# Minibinder mutations on a helical face of RadC

The binder covers a surface of the DNA repair protein RadC formed mainly by two helices, where leucines and a phenylalanine make a hydrophobic patch bordered by basic and polar side chains. All structures and binding effects described here are computed, not measured.

Target sequence: METLNQKWQIVSEIELIYKSKIKTSERPQIKSSKDAYLLLKSSWDQGKIDYFEQFKILFLNHSFKALGLYEMSSGGITGTIVDLRMIFSAALKANATNIMITHNHPSGNTSPSEADKHMTAKIRQAGELLDIKLLDHLIITSETYYSFADEGAL

Starting binder, 69 residues: SDDPAEDTDEELIAAYERAIREIASAKRGGREAQLELIAVVVDGHERGLTDREIEITALRFMRRALAAM

Backbone model:
Amino acid sequence: METLNQKWQIVSEIELIYKSKIKTSERPQIKSSKDAYLLLKSSWDQGKIDYFEQFKILFLNHSFKALGLYEMSSGGITGTIVDLRMIFSAALKANATNIMITHNHPSGNTSPSEADKHMTAKIRQAGELLDIKLLDHLIITSETYYSFADEGAL
Amino acid sequence: SDDPAEDTDEELIAAYERAIREIASAKRGGREAQLELIAVVVDGHERGLTDREIEITALRFMRRALAAM
């Protein structure tokens, strides 16, 4: 059972993360999957990256500069209600024209699950219709990553 | 025709892109329309509509929203 307080909690988390803007001159530009991985790893809680699946969305402008990072949940895709409305509403509020999605695999295995692939396809298809492009999905560990885009899986 | 269901795929894509751009550039009501468009697209996916059906539904919505601005 989900209450209005739970829905407001989720919205507040989005606003808190989004409002922590980096100055434009200080925004990292993402030119590759490796750039994205290094940014994500540097921002990831090291107490969690090897222990809990977390799902995050990186918002980017048209020049692929990072606008912000939204932490959606601490349950990964499988243990989380992934709400496409919340993803794209957050992207709109961040003025993002591009997004990347990411989650960690505590096991260290970067192979995407079928659930990972299904959710990636849904987000990509909705993004095409909303003109907010899904550039990539990164599955990360503390040591390496898998890029859907690099592997032709997107 | 004014009915997007009768458009060719090329005509539908062009009309869709034009409507998206007009909503994004609107000074009043544009943000609200974009938020509602998200709901239209996601609801279509949840109902199992095809991409073309969602495009038609979304374009009808966008045209109504633009006319009301």
């Amino acid at each position: 059972m989900e209450t209005l307080n739970q829905k407001w909690q989720i919205v507040s988390e989005i606003e808190l993360i989004y409002k922590s803007k980096i100055k434009t001159s200080e925004r990292p530009q993402i030119k590759s999957s490796k750039d994205a991985y290094l940014l994500l790893k540097s921002s990831w809680d090291q107490g969690k990256i090897d222990y809990f699946e977390q799902f995050k969305i990186l918002f980017l402008n048209h020049s692929f500069k990072a606008l912000g990072l939204y932490e959606m949940s601490s349950g990964g895709i499988t243990g989380t209600i992934v709400d496409l409305r919340m993803i794209f509403s957050a992207a709109l509020k961040a003025n993002a024209t591009n997004i990347m999605i990411t989650h960690n695999h505590p096991s260290g295995n970067t192979s995407p699950s079928e659930a990972d692939k299904h959710m990636t396809a849904k987000i990509r298809q909705a993004g095409e219709l909303l003109d907010i492009k899904l550039l990539d999905h990164l599955i990360i560990t503390s040591e390496t990553y898998y890029s859907f885009a690099d592997e032709g899986a997107l | 025709s004014d009915d997007p269901a009768e458009d060719t795929d090329e005509e539908l894509i062009a009309a869709y892109e034009r409507a998206i751009r007009e909503i994004a550039s609107a000074k009043r009501g544009g943000r609200e329309a974009q938020l509602e468009l998200i709901a239209v697209v996601v609801d279509g996916h949840e109902r199992g509509l095809t991409d073309r059906e969602i495009e038609i539904t979304a374009l009808r919505f966008m045209r109504r929203a633009l006319a009301a601005m």

The binder's second helix supplies most of the interface, running from target L92 past F88 and L130 to Q125. Its first and third helices meet target L129. Each round tests one mutation on the working design, the best-ranked sequence so far.

## Around target L129 and R85

Round 1 tests E55W, which ranks worse. Like the glutamate, tryptophan on the third helix rests against target L129, while binder H45 loses contact with target A126. The larger ring finds no new partner, and E55 stays.

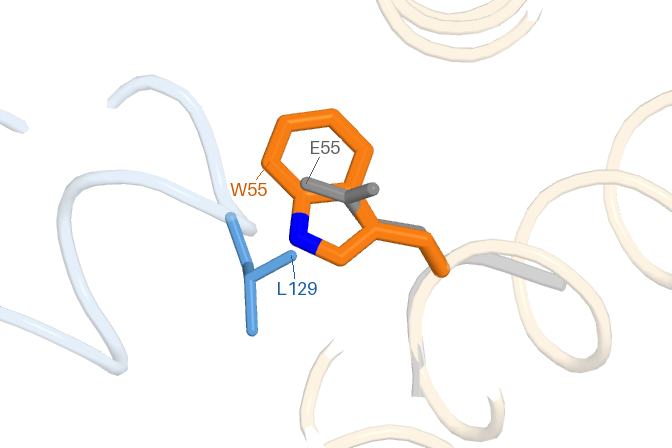
E55W beside target L129, with the old side chain in gray, the new one in orange and the target in blue. Here and below, any dashes link polar atoms that lie close in one sampled model; a bond that most other predictions lack is treated as absent in the text.

In round 2, D43R is predicted to weaken binding greatly. The aspartate on the second helix only grazes target R85, yet with arginine the binder has no reliable placement. Repulsion between the two arginines is a plausible cause.

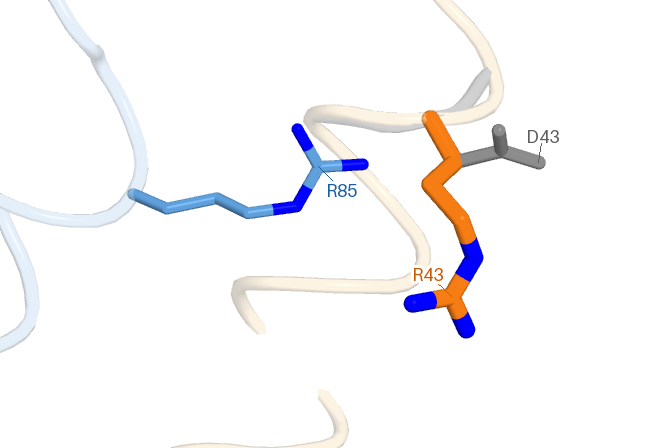
D43R overlaid on the working design's pose, near target R85.

Round 3, I54K, ranks far worse. Isoleucine on the third helix lies against target L129, and the lysine variant yields no trustworthy complex. A charge is probably costly in this nonpolar contact.

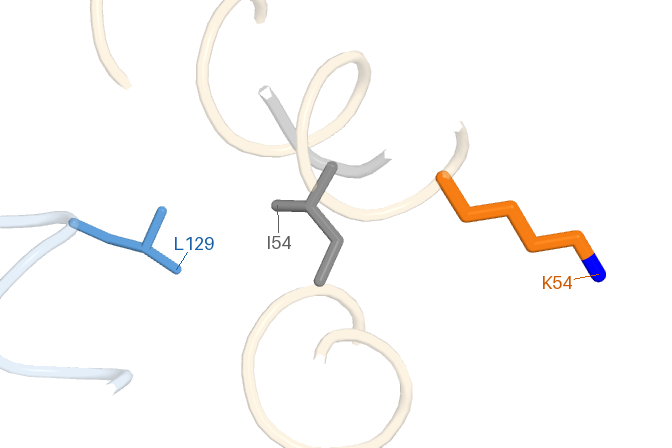
I54K shown with target L129.

## The patch at target F88, L92 and L130

With L37F in round 4, predicted affinity is much lower. The second-helix leucine contacts target L130, whereas phenylalanine leaves the binding mode uncertain. Both are hydrophobic, so the ring's size or shape is the likely problem.

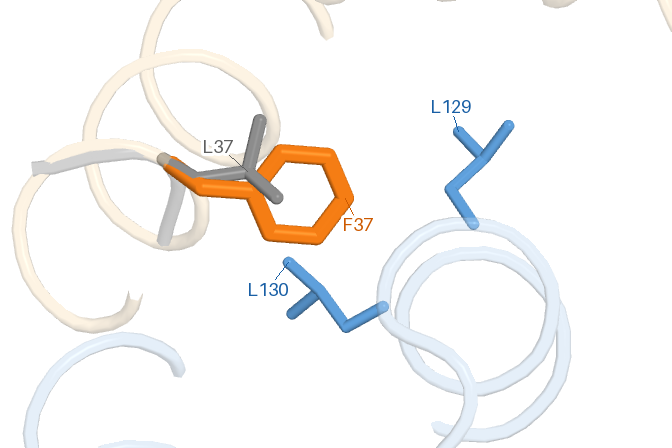
L37F placed on the working design's pose, with target L129 and L130.

Round 5 makes I38Y, one position along, and ranks far worse. Isoleucine sits centrally, touching target F88, L92 and L130. The tyrosine variant cannot be placed with confidence, perhaps because the site has no room for its ring and hydroxyl.

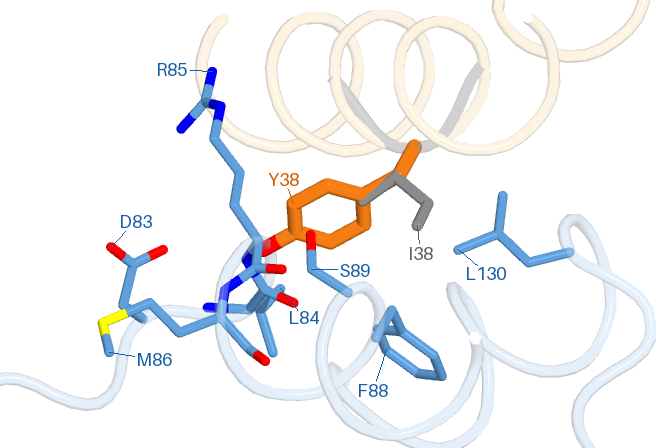
I38Y superimposed on the working design's pose, among target residues including L84, R85, F88, S89 and L130.

Q34I, in round 6, is predicted to weaken binding sharply. Glutamine on the second helix leans on target L92, and no dependable pose emerges with isoleucine. A nonpolar residue might seem suited to a leucine neighbor, and the contacts do not explain the result.

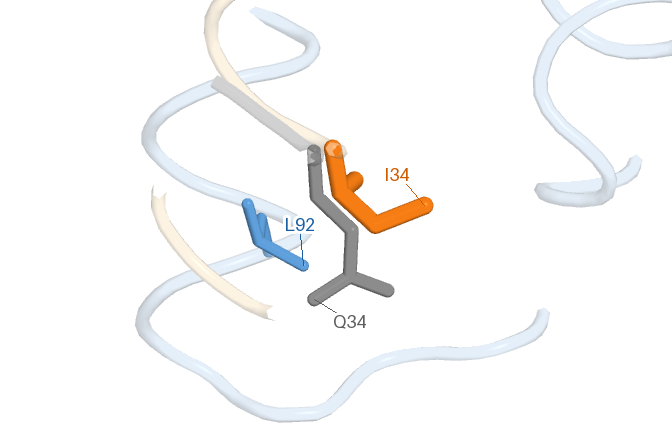
Q34I overlaid on the working design's pose, next to target L92.

Round 7 tries I38Q, and predicted affinity is far lower. Isoleucine's central contacts again give way to an uncertain pose. Glutamine and tyrosine both bring polar groups, which suggests that this site prefers a compact, wholly nonpolar side chain. The starting sequence is still the working design.

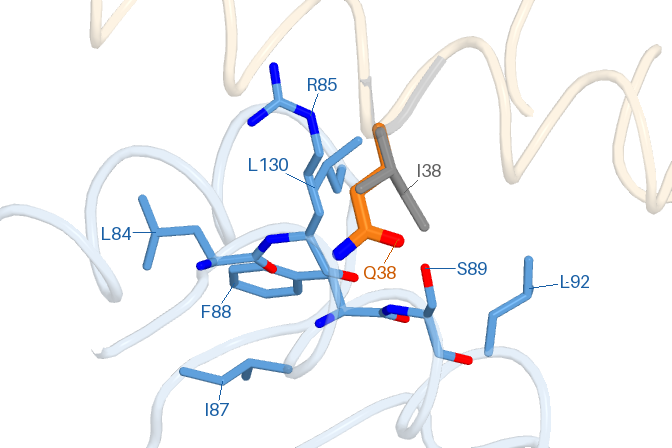
I38Q set on the working design's pose, among target residues including F88, S89, L92 and L130.

## Binder side chains flanking target L129 and R85

In round 8, E55R ranks better. Arginine keeps the contact with target L129, while binder I20 gains one with target D131 and binder V41 loses one with target A126. Glutamate, tryptophan and arginine all reach L129, so the benefit may come from positive charge near the acidic D131, although no salt bridge appears. E55R enters the working design.

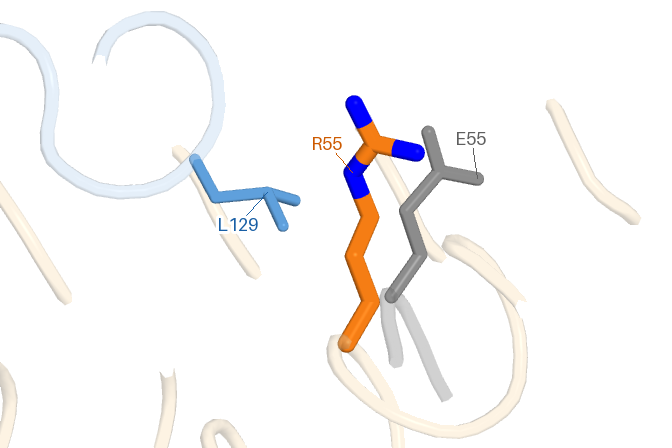
E55R alongside target L129.

Round 9, Y16F, ranks far worse. Tyrosine on the first helix presses on target L129 and hydrogen-bonds to its backbone, whereas phenylalanine hardly reaches it. Binder I20 and L37 also lose their respective contacts with target D131 and L130. In this sequence the hydroxyl seems to help seat the binder, and Y16 stays.

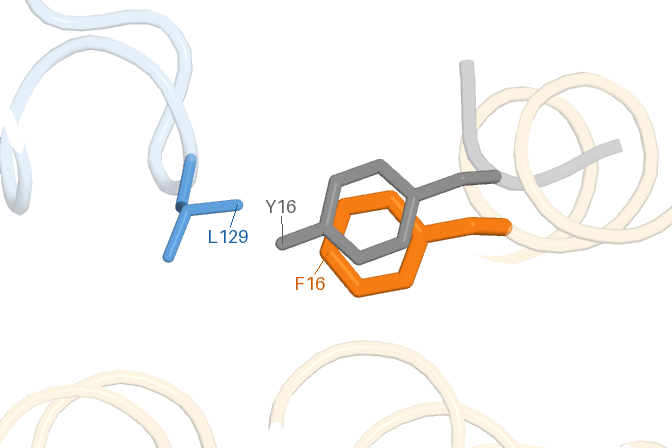
Y16F next to target L129.

A39D, in round 10, is predicted to strengthen binding. Alanine on the second helix only brushes target R85, but aspartate forms a salt bridge with it. Binder I38 also adds contacts with target R85 and S89. The charge pair probably drives the gain, and A39D is carried forward.

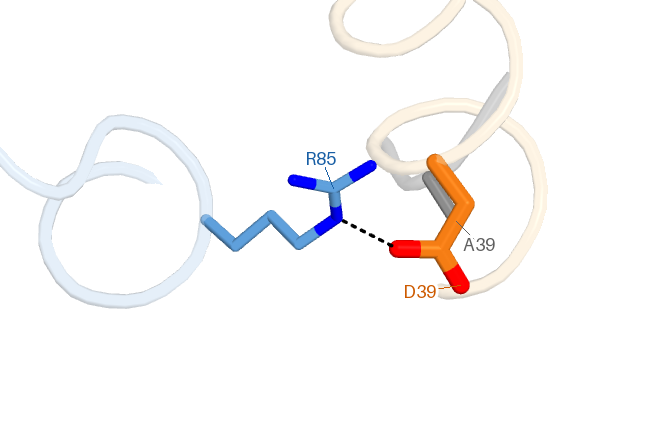
A39D shown with target R85.

## The edge near target K122 and Q125

Round 11 tests T57V, and the ranking is about the same. Neither side chain at this third-helix position touches the target consistently. Binder H45 loses its contact with target Q125 at no evident cost, and the working design keeps T57.

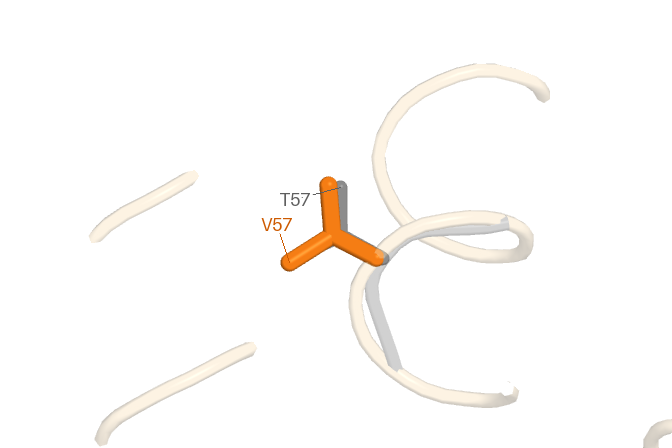
T57V, with no target residue near enough to draw.

With H45V in round 12, predicted affinity is higher. Histidine, late in the second helix, contacts target Q125 and A126; valine keeps both and adds target K122. Binder E46 gains a salt bridge to K122, and binder loop residue L49 gains a backbone hydrogen bond to Q125. Elsewhere, binder I20, R31 and I38 lose contacts with target D131, N95 and R85, respectively. The smaller side chain may let this end of the helix settle closer. H45V joins the working design.

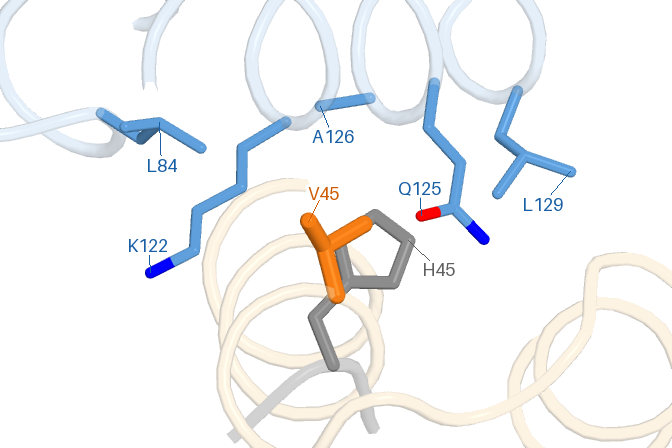
H45V among target L84, K122, Q125, A126 and L129.

In round 13, D51N leaves predicted affinity essentially unchanged. Both residues hydrogen-bond from the third helix to target Q125, and asparagine also touches target L129. The bond apparently needs no charge. D51 is retained.

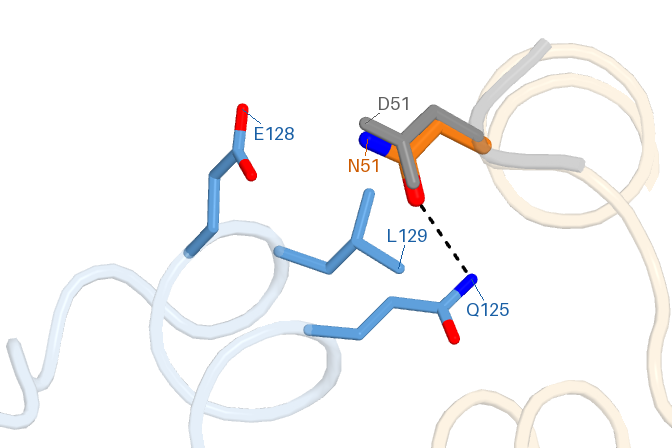
D51N near target Q125, E128 and L129.

## Across the face: target L129, L92 and K122

Round 14 repeats Y16F, now with A39D and H45V present, and it ranks about level with the working design. The hydrogen bond to the backbone of target L129 disappears, but this time the ring stays against that residue. Interactions gained since round 9 may hold the binder in place without the hydroxyl. Y16 remains.

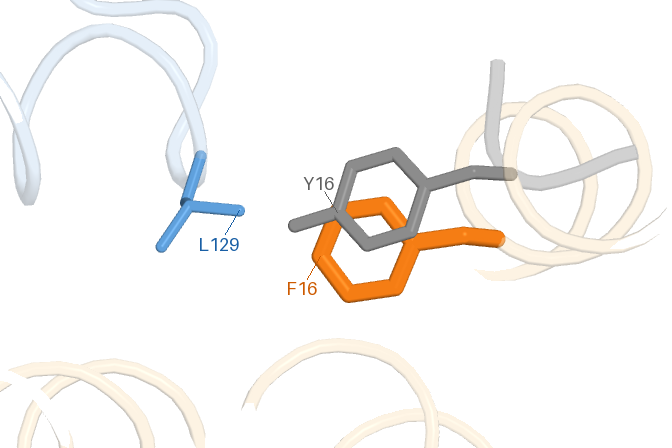
Y16F in the current working design, beside target L129.

L35S, in round 15, makes little difference to predicted binding. Leucine on the second helix covers target S89 and L92, while serine only skims L92. Binder R31 regains its hydrogen bond to target N95, which may offset the loss. The mutation is not kept.

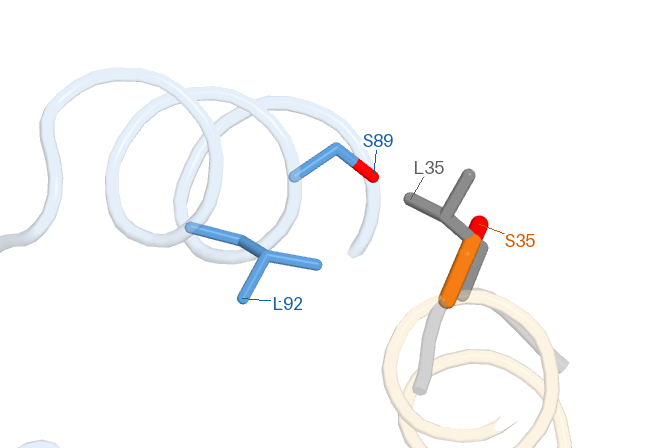
L35S with target S89 and L92.

Round 16 tests E46N, which ranks about the same. The salt bridge from the second helix to target K122 becomes a hydrogen bond, so a neutral polar partner seems sufficient. E46 stays.

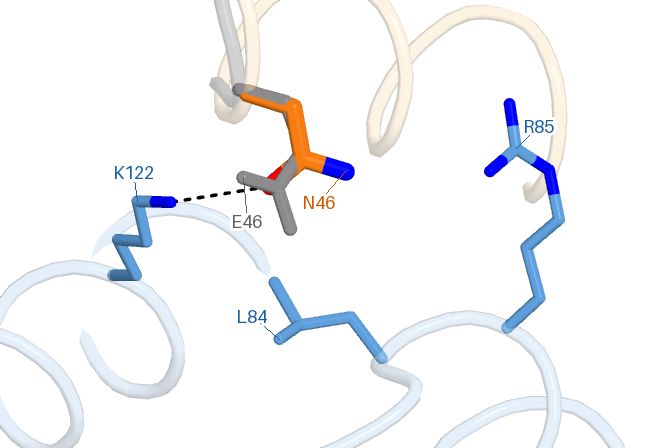
E46N near target L84, R85 and K122.

## What this RadC surface wants

The best design overall carries E55R+A39D+H45V. It ranks far better than the start, and its interface is predicted with confidence.

Final sequence: SDDPAEDTDEELIAAYERAIREIASAKRGGREAQLELIDVVVDGVERGLTDREIRITALRFMRRALAAM

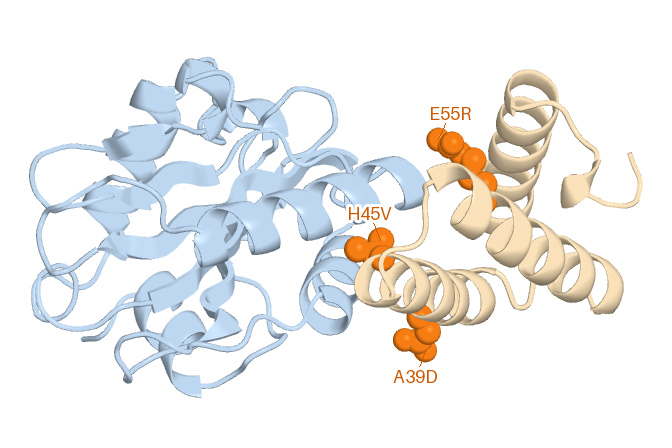
The whole final complex, with the target in pale blue, the binder in pale orange and the side chains that differ from the start as orange spheres.

The predictions favor an aliphatic center on the binder: L37 and I38 against the patch around target F88 and L130, and I54 against target L129. Binder V41 and V42 extend this surface, though neither is varied here. Around that center, the favored binder residues are aspartate at 39 to pair with target R85, a compact valine at 45, and arginine at 55 over glutamate or tryptophan.

Tyrosine is the safer choice at binder position 16, since its hydroxyl appears dispensable only in the later working design. That design also tolerates asparagine at 46 or 51, where hydrogen bonding to the target persists, and serine at 35.

The predictions disfavor aromatic bulk at binder positions 37 and 38, glutamine at 38, lysine at 54, isoleucine in place of Q34, and arginine at 43 beside target R85.